# Side-chain requirements for a minibinder against Mini-ribonuclease 3

This site poses a problem of mixed chemistry. Its largely helical surface is rich in lysine and arginine, yet also carries acidic groups and exposed methionine, leucine and tyrosine. A binder must cover the nonpolar side chains without stranding the charges beside them. The target is Mini-ribonuclease 3 from Bacillota, and the binder is a 65-residue minibinder. All structures and binding outcomes here come from computation, and none is measured.

Target sequence: MDREYSNAFRYMNKNLKGEDINMLSPLQLAYIGDAVYELCIRTYLLNKGTPVKKLHSETIQYVKAKAQSNILHALKNLLTEEEKSLVRRGRNAKPKSIPKNAELMDYKYATGFESLIGYLYLTGQDNRIIELFDKIISLPMES

Starting binder sequence: QPPPVDENGYTAEEQDDLLFLKFQLRFAEGDFAADPNSEAAKALLRFAREDGEEFRRRRAARLRQ

Folding the sequences together gives this model.
Amino acid sequence: MDREYSNAFRYMNKNLKGEDINMLSPLQLAYIGDAVYELCIRTYLLNKGTPVKKLHSETIQYVKAKAQSNILHALKNLLTEEEKSLVRRGRNAKPKSIPKNAELMDYKYATGFESLIGYLYLTGQDNRIIELFDKIISLPMES
Amino acid sequence: QPPPVDENGYTAEEQDDLLFLKFQLRFAEGDFAADPNSEAAKALLRFAREDGEEFRRRRAARLRQ
Repeated sequence: MDREYSNAFRYMNKNLKGEDINMLSPLQLAYIGDAVYELCIRTYLLNKGTPVKKLHSETIQYVKAKAQSNILHALKNLLTEEEKSLVRRGRNAKPKSIPKNAELMDYKYATGFESLIGYLYLTGQDNRIIELFDKIISLPMES
Repeated sequence: QPPPVDENGYTAEEQDDLLFLKFQLRFAEGDFAADPNSEAAKALLRFAREDGEEFRRRRAARLRQ
């Protein structure tokens, strides 16, 4: 059997090569990383037994810009220099719309985090995503 | 082969980093002035300090090449 249905995301990704991935803009990487990270969080919360009425509010505690910014800074010392460079490029990217006030910096750091996740997903670095995710779910979210 | 630099000796990536660092510091200082007890403003000041140190370290390493 030439296809592996248990790997639909690899099927969808089959036409995007490594050098093509490196040409993607940080915002394109963050676009995909947003979906990948949210899928991981939603799946984690579902498997943890979160009641359906709380799934949305608990997911937001992980995926909102402030949370992603704090998570990124907690992960910083675990990142390789290449991964830090990906984060910086996403953080530095000019947003399509500029949030007002202090939320701008959280948004920029969150974009850096999502750009990293998007890159790791598109380049097939699933074990690295798992390593980072295991750290993320161990972080204290309230303080 | 070393990357191209501008008239001040900064690569394109360093220029983008400096622009971000300037904005980050302005926002953090503004938030702190508005509310000195803001934990968000204190965190942004800490992030600014850390990112500035990283920038200086990375640039120093590049200049040694």

The binder presents two helices, with Phe20, Gln24 and Phe27 of the first surrounding target Met105. Acidic residues on both helices meet the target's basic side chains. Every substitution is in the binder, and each variant is built from and compared with the incumbent, the best design so far.

## The polar rim

Variant 1 carries p.Asp16Gly, p.Gln24Glu, p.Glu54Asp and p.Arg58Pro: predicted binding is sharply down against the incumbent. Asp16 originally rests on target Asn92, Gln24 hydrogen-bonds to target Tyr109, and Glu54 and Arg58 lie by target Arg88. The variant has no reliable pose, so its new contacts are unknown. Glycine and proline both tend to destabilize helices, a plausible but untested cause.

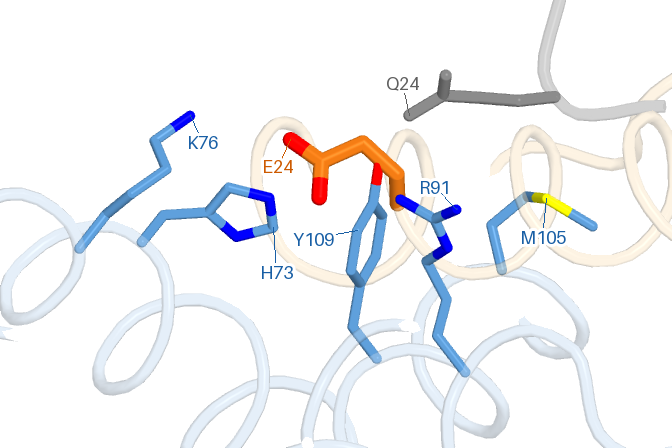
The p.Gln24Glu substitution is overlaid on the earlier pose, with the old side chain in gray, the new one in orange, and target residues including Met105 and Tyr109 in blue. Throughout, dashed lines are the polar contacts of just the one model drawn; the text goes by what most predictions agree on, which may be fewer bonds.

In variant 2, p.Asp17Tyr, p.Phe47Glu and p.Glu54Leu greatly weaken predicted binding. Asp17 and Glu54 form salt bridges with target Arg91 and Arg88, respectively, which neutral replacements cannot supply. Meanwhile, a charge replaces the ring that lies on target His73 and Tyr109. No dependable pose emerges, and the effects cannot be separated.

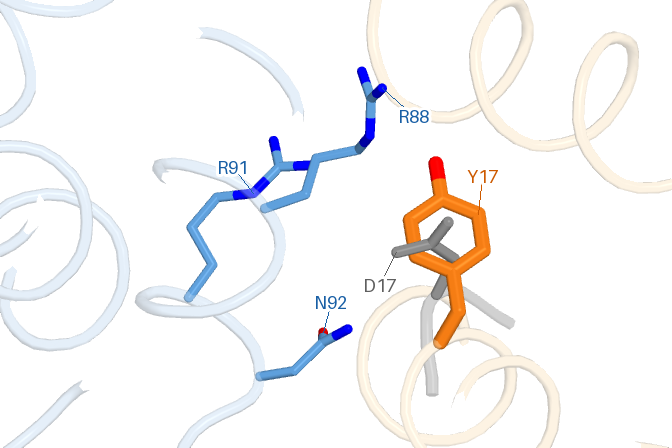
The p.Asp17Tyr substitution is shown with target Arg88, Arg91 and Asn92.

## The face over target Met105 and Tyr109

For variant 3, carrying p.Phe20Trp, modelled association is strongly disfavored relative to the incumbent. Phe20 sits among target Arg91, Met105, Lys108 and Tyr109. The larger indole may not fit with the binder's present neighboring residues, although the model gives no trustworthy placement to confirm this.

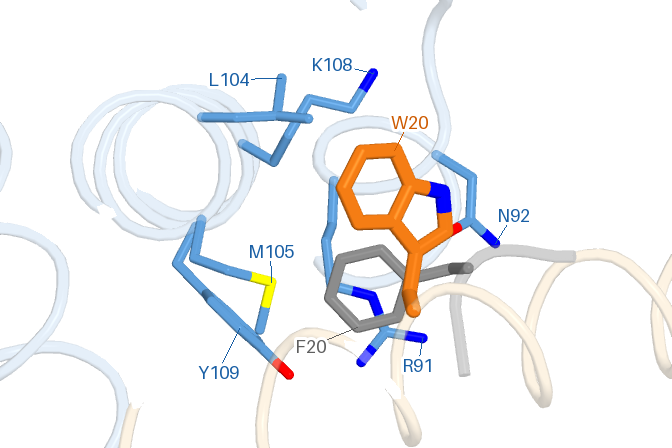
The p.Phe20Trp substitution is shown among target Arg91, Asn92, Leu104, Met105, Lys108 and Tyr109.

Variant 4 examines p.Gln24Leu, which greatly diminishes predicted binding. Gln24 both touches target Met105 and hydrogen-bonds to target Tyr109. Leucine could suit the methionine but offers the tyrosine hydroxyl no partner, which may explain why the complex does not settle.

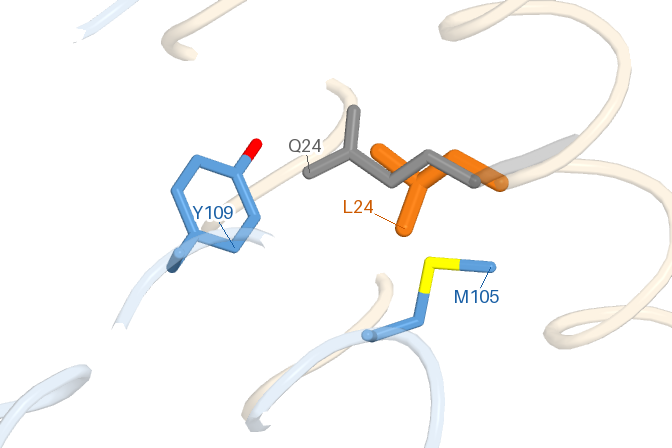
The p.Gln24Leu substitution is shown beside target Met105 and Tyr109.

Variant 5 combines p.Phe20Trp, p.Gln24Tyr and p.Phe47Tyr: computed binding is far below the incumbent's. All three original residues touch target Tyr109, and each replacement is larger. Crowding is possible, but the pose is too uncertain to establish it.

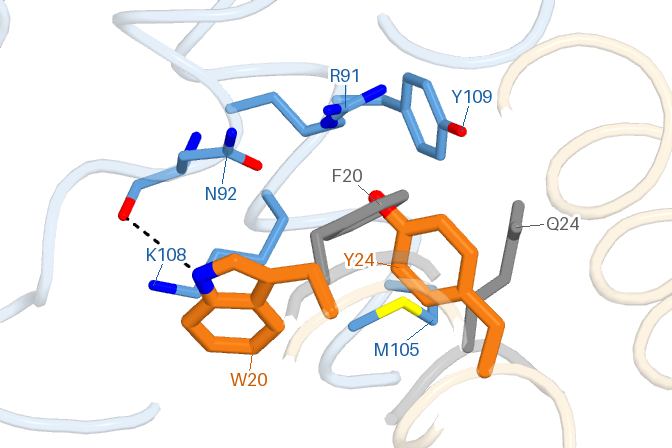
The p.Phe20Trp and p.Gln24Tyr substitutions are shown near target Arg91, Met105, Lys108 and Tyr109.

In variant 6, p.Phe47Glu alone severely weakens predicted binding and leaves the pose unresolved. Glutamate probably cannot replace the flat surface that Phe47 presents to target His73 and Tyr109. This substitution could by itself account for the loss in variant 2.

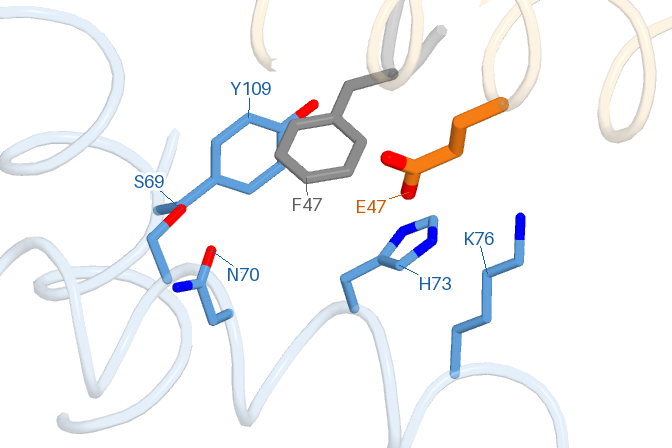
The p.Phe47Glu substitution is shown near target Asn70, His73, Lys76 and Tyr109.

## The second helix and adjoining contacts

For variant 7, carrying p.Ala40Leu, p.Leu44Phe, p.Glu50Lys and p.Arg58Glu, predicted association is heavily disfavored. Ala40 and Leu44 only graze target Lys66 and Met105, respectively, and both gain bulk. Glu58 might relieve repulsion from target Arg88, but Lys50 puts a positive charge where Glu50 pairs with target Lys76. Without a credible pose, the balance is unknown.

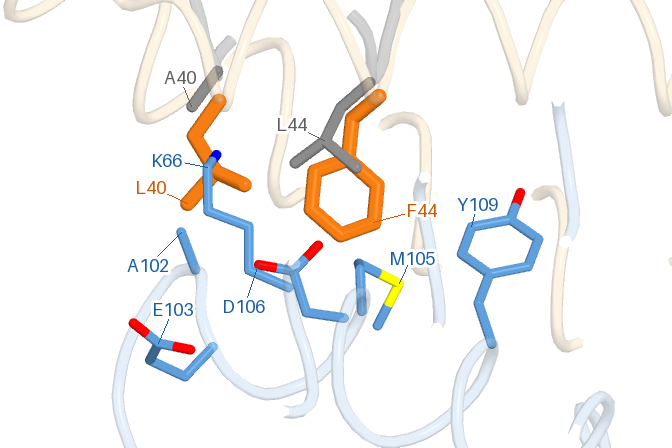
The p.Leu44Phe and p.Ala40Leu substitutions are overlaid on the earlier pose near target Lys66, Met105, Asp106 and Tyr109.

Variant 8 examines p.Phe20Trp with p.Phe27Gln and p.Leu44Lys, and computed binding is much diminished. Phe27 originally covers target Asn101, Leu104 and Met105, while Leu44 skims that methionine. Making both polar does not rescue Trp20 here, and no firm placement results.

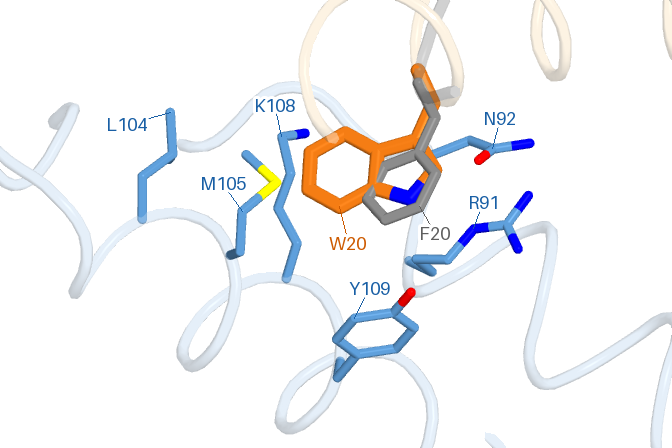
The p.Phe20Trp substitution is overlaid on the earlier pose among target Arg91, Met105, Lys108 and Tyr109.

Variant 9 carries p.Glu13Ser, p.Phe20Gln, p.Gln24Tyr and p.Phe47His: predicted binding is down. Ser13 cannot keep the salt bridge to target Arg88, and both phenylalanines on target Tyr109 become more polar. The pose is unreliable, and the contacts do not explain why this loss is milder than the preceding ones.

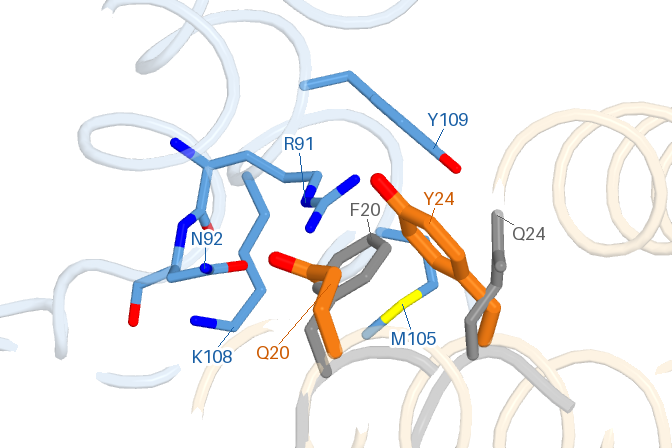
The p.Phe20Gln and p.Gln24Tyr substitutions are overlaid on the earlier pose near target Arg91, Met105 and Tyr109.

In variant 10, p.Asp16Ser, p.Phe20Met and p.Phe47Ala greatly weaken modelled binding. The side chain against target Asn92 shrinks, and the rings at positions 20 and 47 disappear. Flexible methionine and small alanine probably cover target Tyr109 less well, though no convincing pose is available.

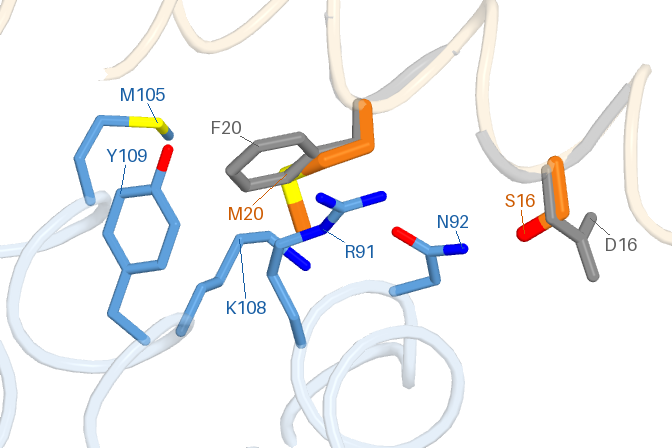
The p.Phe20Met and p.Asp16Ser substitutions are overlaid on the earlier pose near target Arg91, Asn92, Met105 and Tyr109.

For variant 11, carrying p.Asp17Glu, p.Phe27Tyr and p.Phe47Asn, predicted association is strongly disfavored. The first substitution lengthens the acid facing target Arg91, the second adds a hydroxyl near target Leu104, and the third removes the ring from target His73. Any could contribute, and the new contacts remain undetermined.

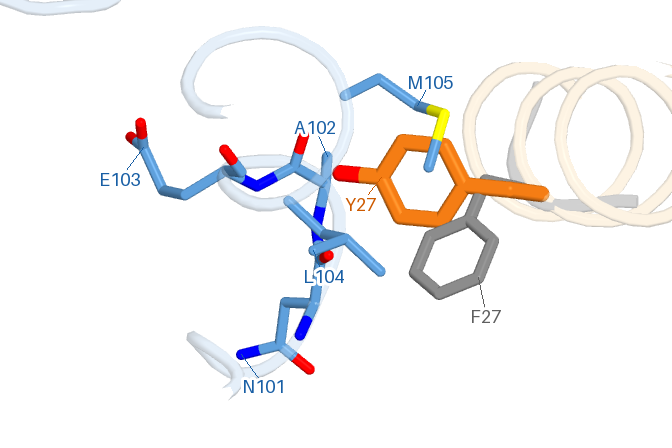
The p.Phe27Tyr substitution is overlaid on the earlier pose beside target Asn101 through Met105.

Variant 12 examines p.Phe23Trp, p.Phe47Gln, p.Asp51Val and p.Arg58Trp, which greatly diminish predicted binding. Valine can reproduce neither Asp51's salt bridge to target Arg91 nor its hydrogen bond to target Tyr109. The ring at position 47 also goes, while tryptophans replace residues near target Met105 and Arg88. No secure pose distinguishes these effects.

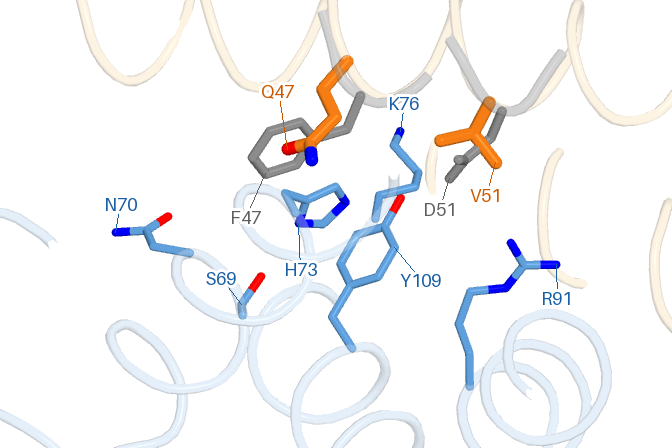
The p.Phe47Gln and p.Asp51Val substitutions are overlaid on the earlier pose near target His73, Lys76, Arg91 and Tyr109.

## The first helix and its neighbors

Variant 13 carries only p.Glu13Leu: computed binding is sharply down. Leucine cannot form Glu13's salt bridge with target Arg88, and the binder finds no well-defined position. The starting arrangement appears to depend on this charge pair.

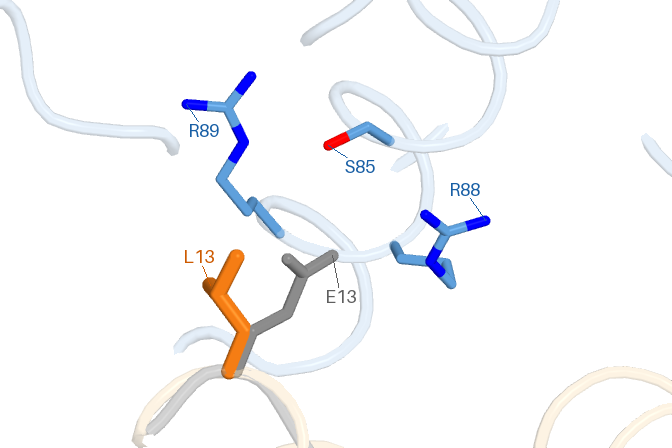
The p.Glu13Leu substitution is overlaid on the earlier pose beside target Ser85, Arg88 and Arg89.

In variant 14, p.Pro2Glu, p.Phe20Tyr and p.Gln24Leu weaken predicted binding. Pro2 lies in a loop without lasting target contact, Tyr20 adds a hydroxyl to the ring on target Met105, and Leu24 again cannot hydrogen-bond to target Tyr109. The uncertain pose does not explain why the loss is smaller than with Leu24 alone.

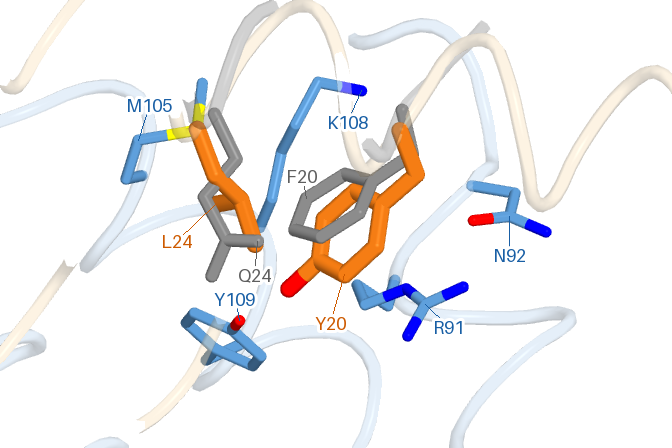
The p.Phe20Tyr and p.Gln24Leu substitutions are overlaid on the earlier pose near target Arg91, Met105, Lys108 and Tyr109.

For variant 15, carrying p.Phe20Trp, p.Gln24Tyr, p.Phe27Gln and p.Leu44Lys, predicted association is strongly favored over the incumbent. All four substitutions are carried forward. Trp20 keeps target Met105 and Lys108, but trades target Arg91 and Tyr109 for Asn92. Tyr24 spans target His73, Met105 and Tyr109, using broad contact in place of the glutamine's hydrogen bond. Gln27 hydrogen-bonds to the backbone of target Asn101, and Lys44 brushes target Ala102.

The surrounding interface also shifts. Phe23 settles on target Leu104 and Met105, and Asp51 gains a hydrogen bond to target His73. Phe47 leaves target Tyr109, while the salt bridges from Asp51 to target Arg91 and from Glu54 to target Arg88 are lost.

Only Tyr24 separates this design from variant 8, so it is decisive in this background. Yet variant 5 also contains Trp20 and Tyr24, which suggests that the pair depends on its neighbors at positions 27, 44 or 47.

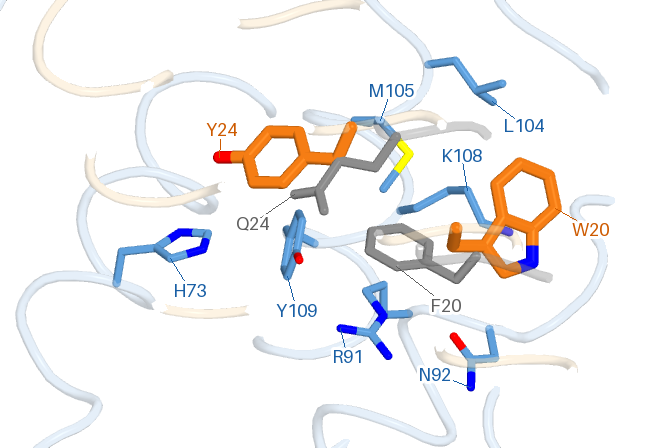
The p.Phe20Trp and p.Gln24Tyr substitutions are shown with target His73, Asn92, Met105, Lys108 and Tyr109.

Variant 16 examines p.Asn8Asp, p.Trp20Tyr, p.Tyr24Leu and p.Phe47Tyr, and predicted binding is greatly diminished against the new incumbent. Asn8 has no persistent target contact, and Phe47 lies on target Asn70 and His73. Shrinking both side chains over target Met105 plausibly undoes their fit, but there is no reliable pose to check.

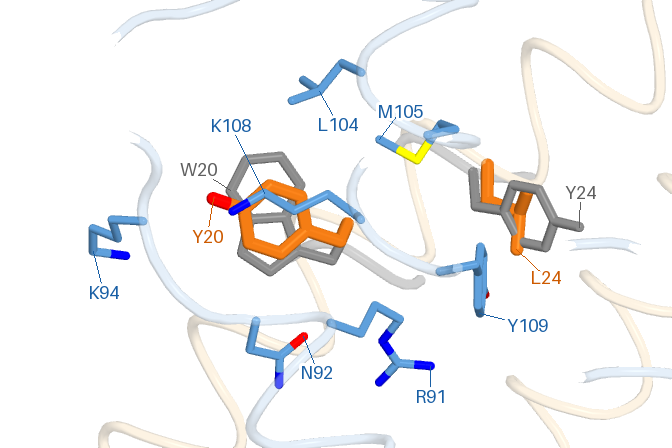
The p.Trp20Tyr and p.Tyr24Leu substitutions are shown near target Asn92, Met105, Lys108 and Tyr109.

## The flanks of the central patch

Variant 17 carries p.Phe23Glu, p.Ala40Ser and p.Phe47Tyr: predicted binding is up, and this variant becomes the incumbent. Glu23 retains contact with target Met105 but leaves Leu104. Ser40 lightly touches target Lys66 and Ser143, and Tyr47 stays on target His73 while leaving Asn70. Elsewhere, Lys44 gains a salt bridge with target Asp106. That pairing may contribute, but no single substitution can be credited.

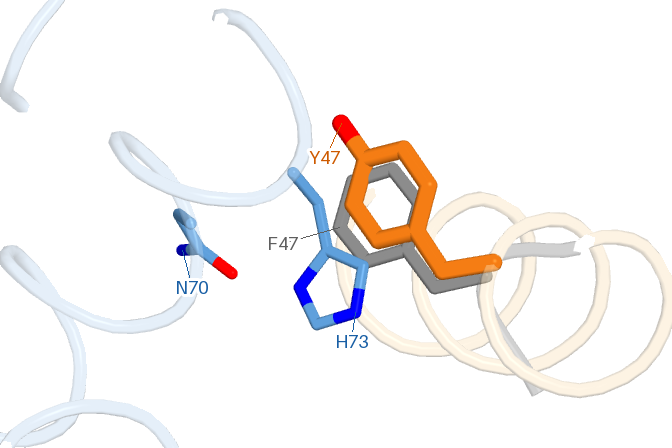
The p.Phe47Tyr substitution is shown beside target Asn70 and His73.

In variant 18, p.Asp17Glu greatly weakens predicted binding. Glu17 preserves the salt bridge to target Arg91 and the hydrogen bond to target Asn92, and also presses against that asparagine. However, Asp16 leaves target Asn92 for a salt bridge with target Lys94, Glu23 loses target Met105, and Arg58 approaches the like-charged target Arg91. The extra methylene appears to displace the binder, at a cost that outweighs the added contacts.

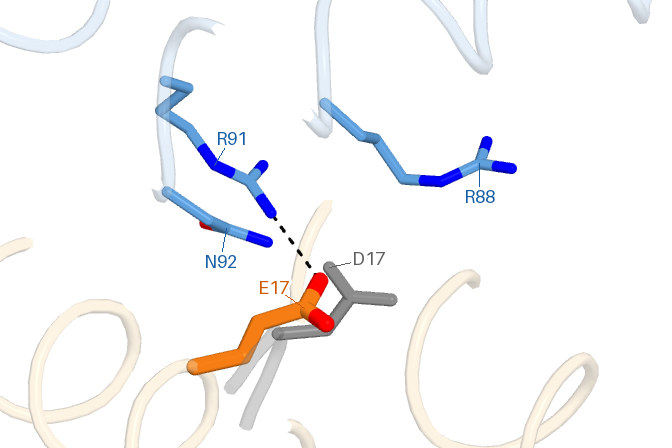
The p.Asp17Glu substitution is shown with target Arg88, Arg91 and Asn92.

For variant 19, carrying p.Asp31Glu, predicted association is favored over the incumbent, and the substitution is retained. Asp31 lies near the like-charged target Glu103, whereas Glu31 lies near target Asp106, another acid. Gln27 also stops packing against target Met105. These changes do not readily explain the gain.

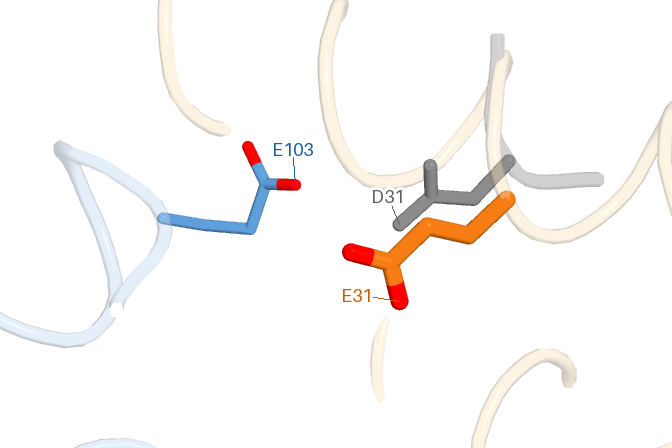
The p.Asp31Glu substitution is shown beside target Glu103.

## The resulting interface

Variant 19 is the best design overall, with a confidently modelled interface and far better predicted binding than the start. It contains p.Phe20Trp, p.Phe23Glu, p.Gln24Tyr, p.Phe27Gln, p.Asp31Glu, p.Ala40Ser, p.Leu44Lys and p.Phe47Tyr.

Final binder sequence: QPPPVDENGYTAEEQDDLLWLKEYLRQAEGEFAADPNSESAKAKLRYAREDGEEFRRRRAARLRQ

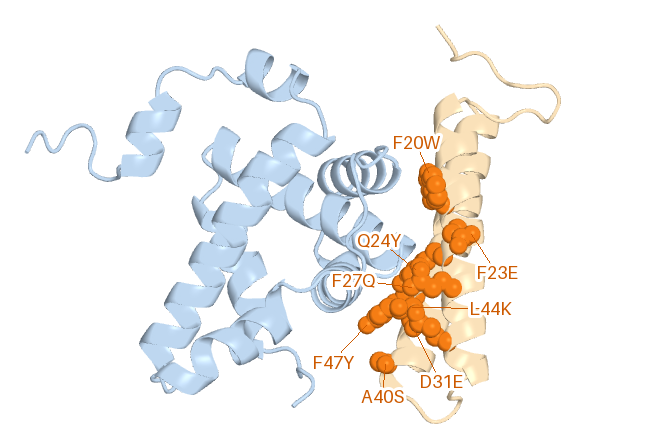
The final complex is shown with the target in pale blue, the binder in pale orange, and side chains that differ from the start as orange spheres.

The predictions favor an aromatic center, with binder Trp20 and Tyr24 covering target Met105 and a ring at position 47 against target His73. They favor this center together with polar neighbors. Gln27 hydrogen-bonds to target Asp106 and the backbone of target Met105, while Lys44 pairs with target Asp106. Glutamate is preferred to aspartate at position 31, for reasons that remain unclear.

At the rim, the predictions favor a short acid at position 17 facing target Arg91 and Asn92. The best model also uses Asp51 against target His73, Lys76 and Tyr109, and Glu54 against target Lys76 and Lys84, though neither is tested alone.

The predictions argue against lengthening Asp17 and, in the starting background, against leucine at position 13 or 24, glutamate at position 47, or Trp20 on its own. They favor fitting the side chains around target Met105 as a group, because a substitution that is costly alone can belong to the best combination.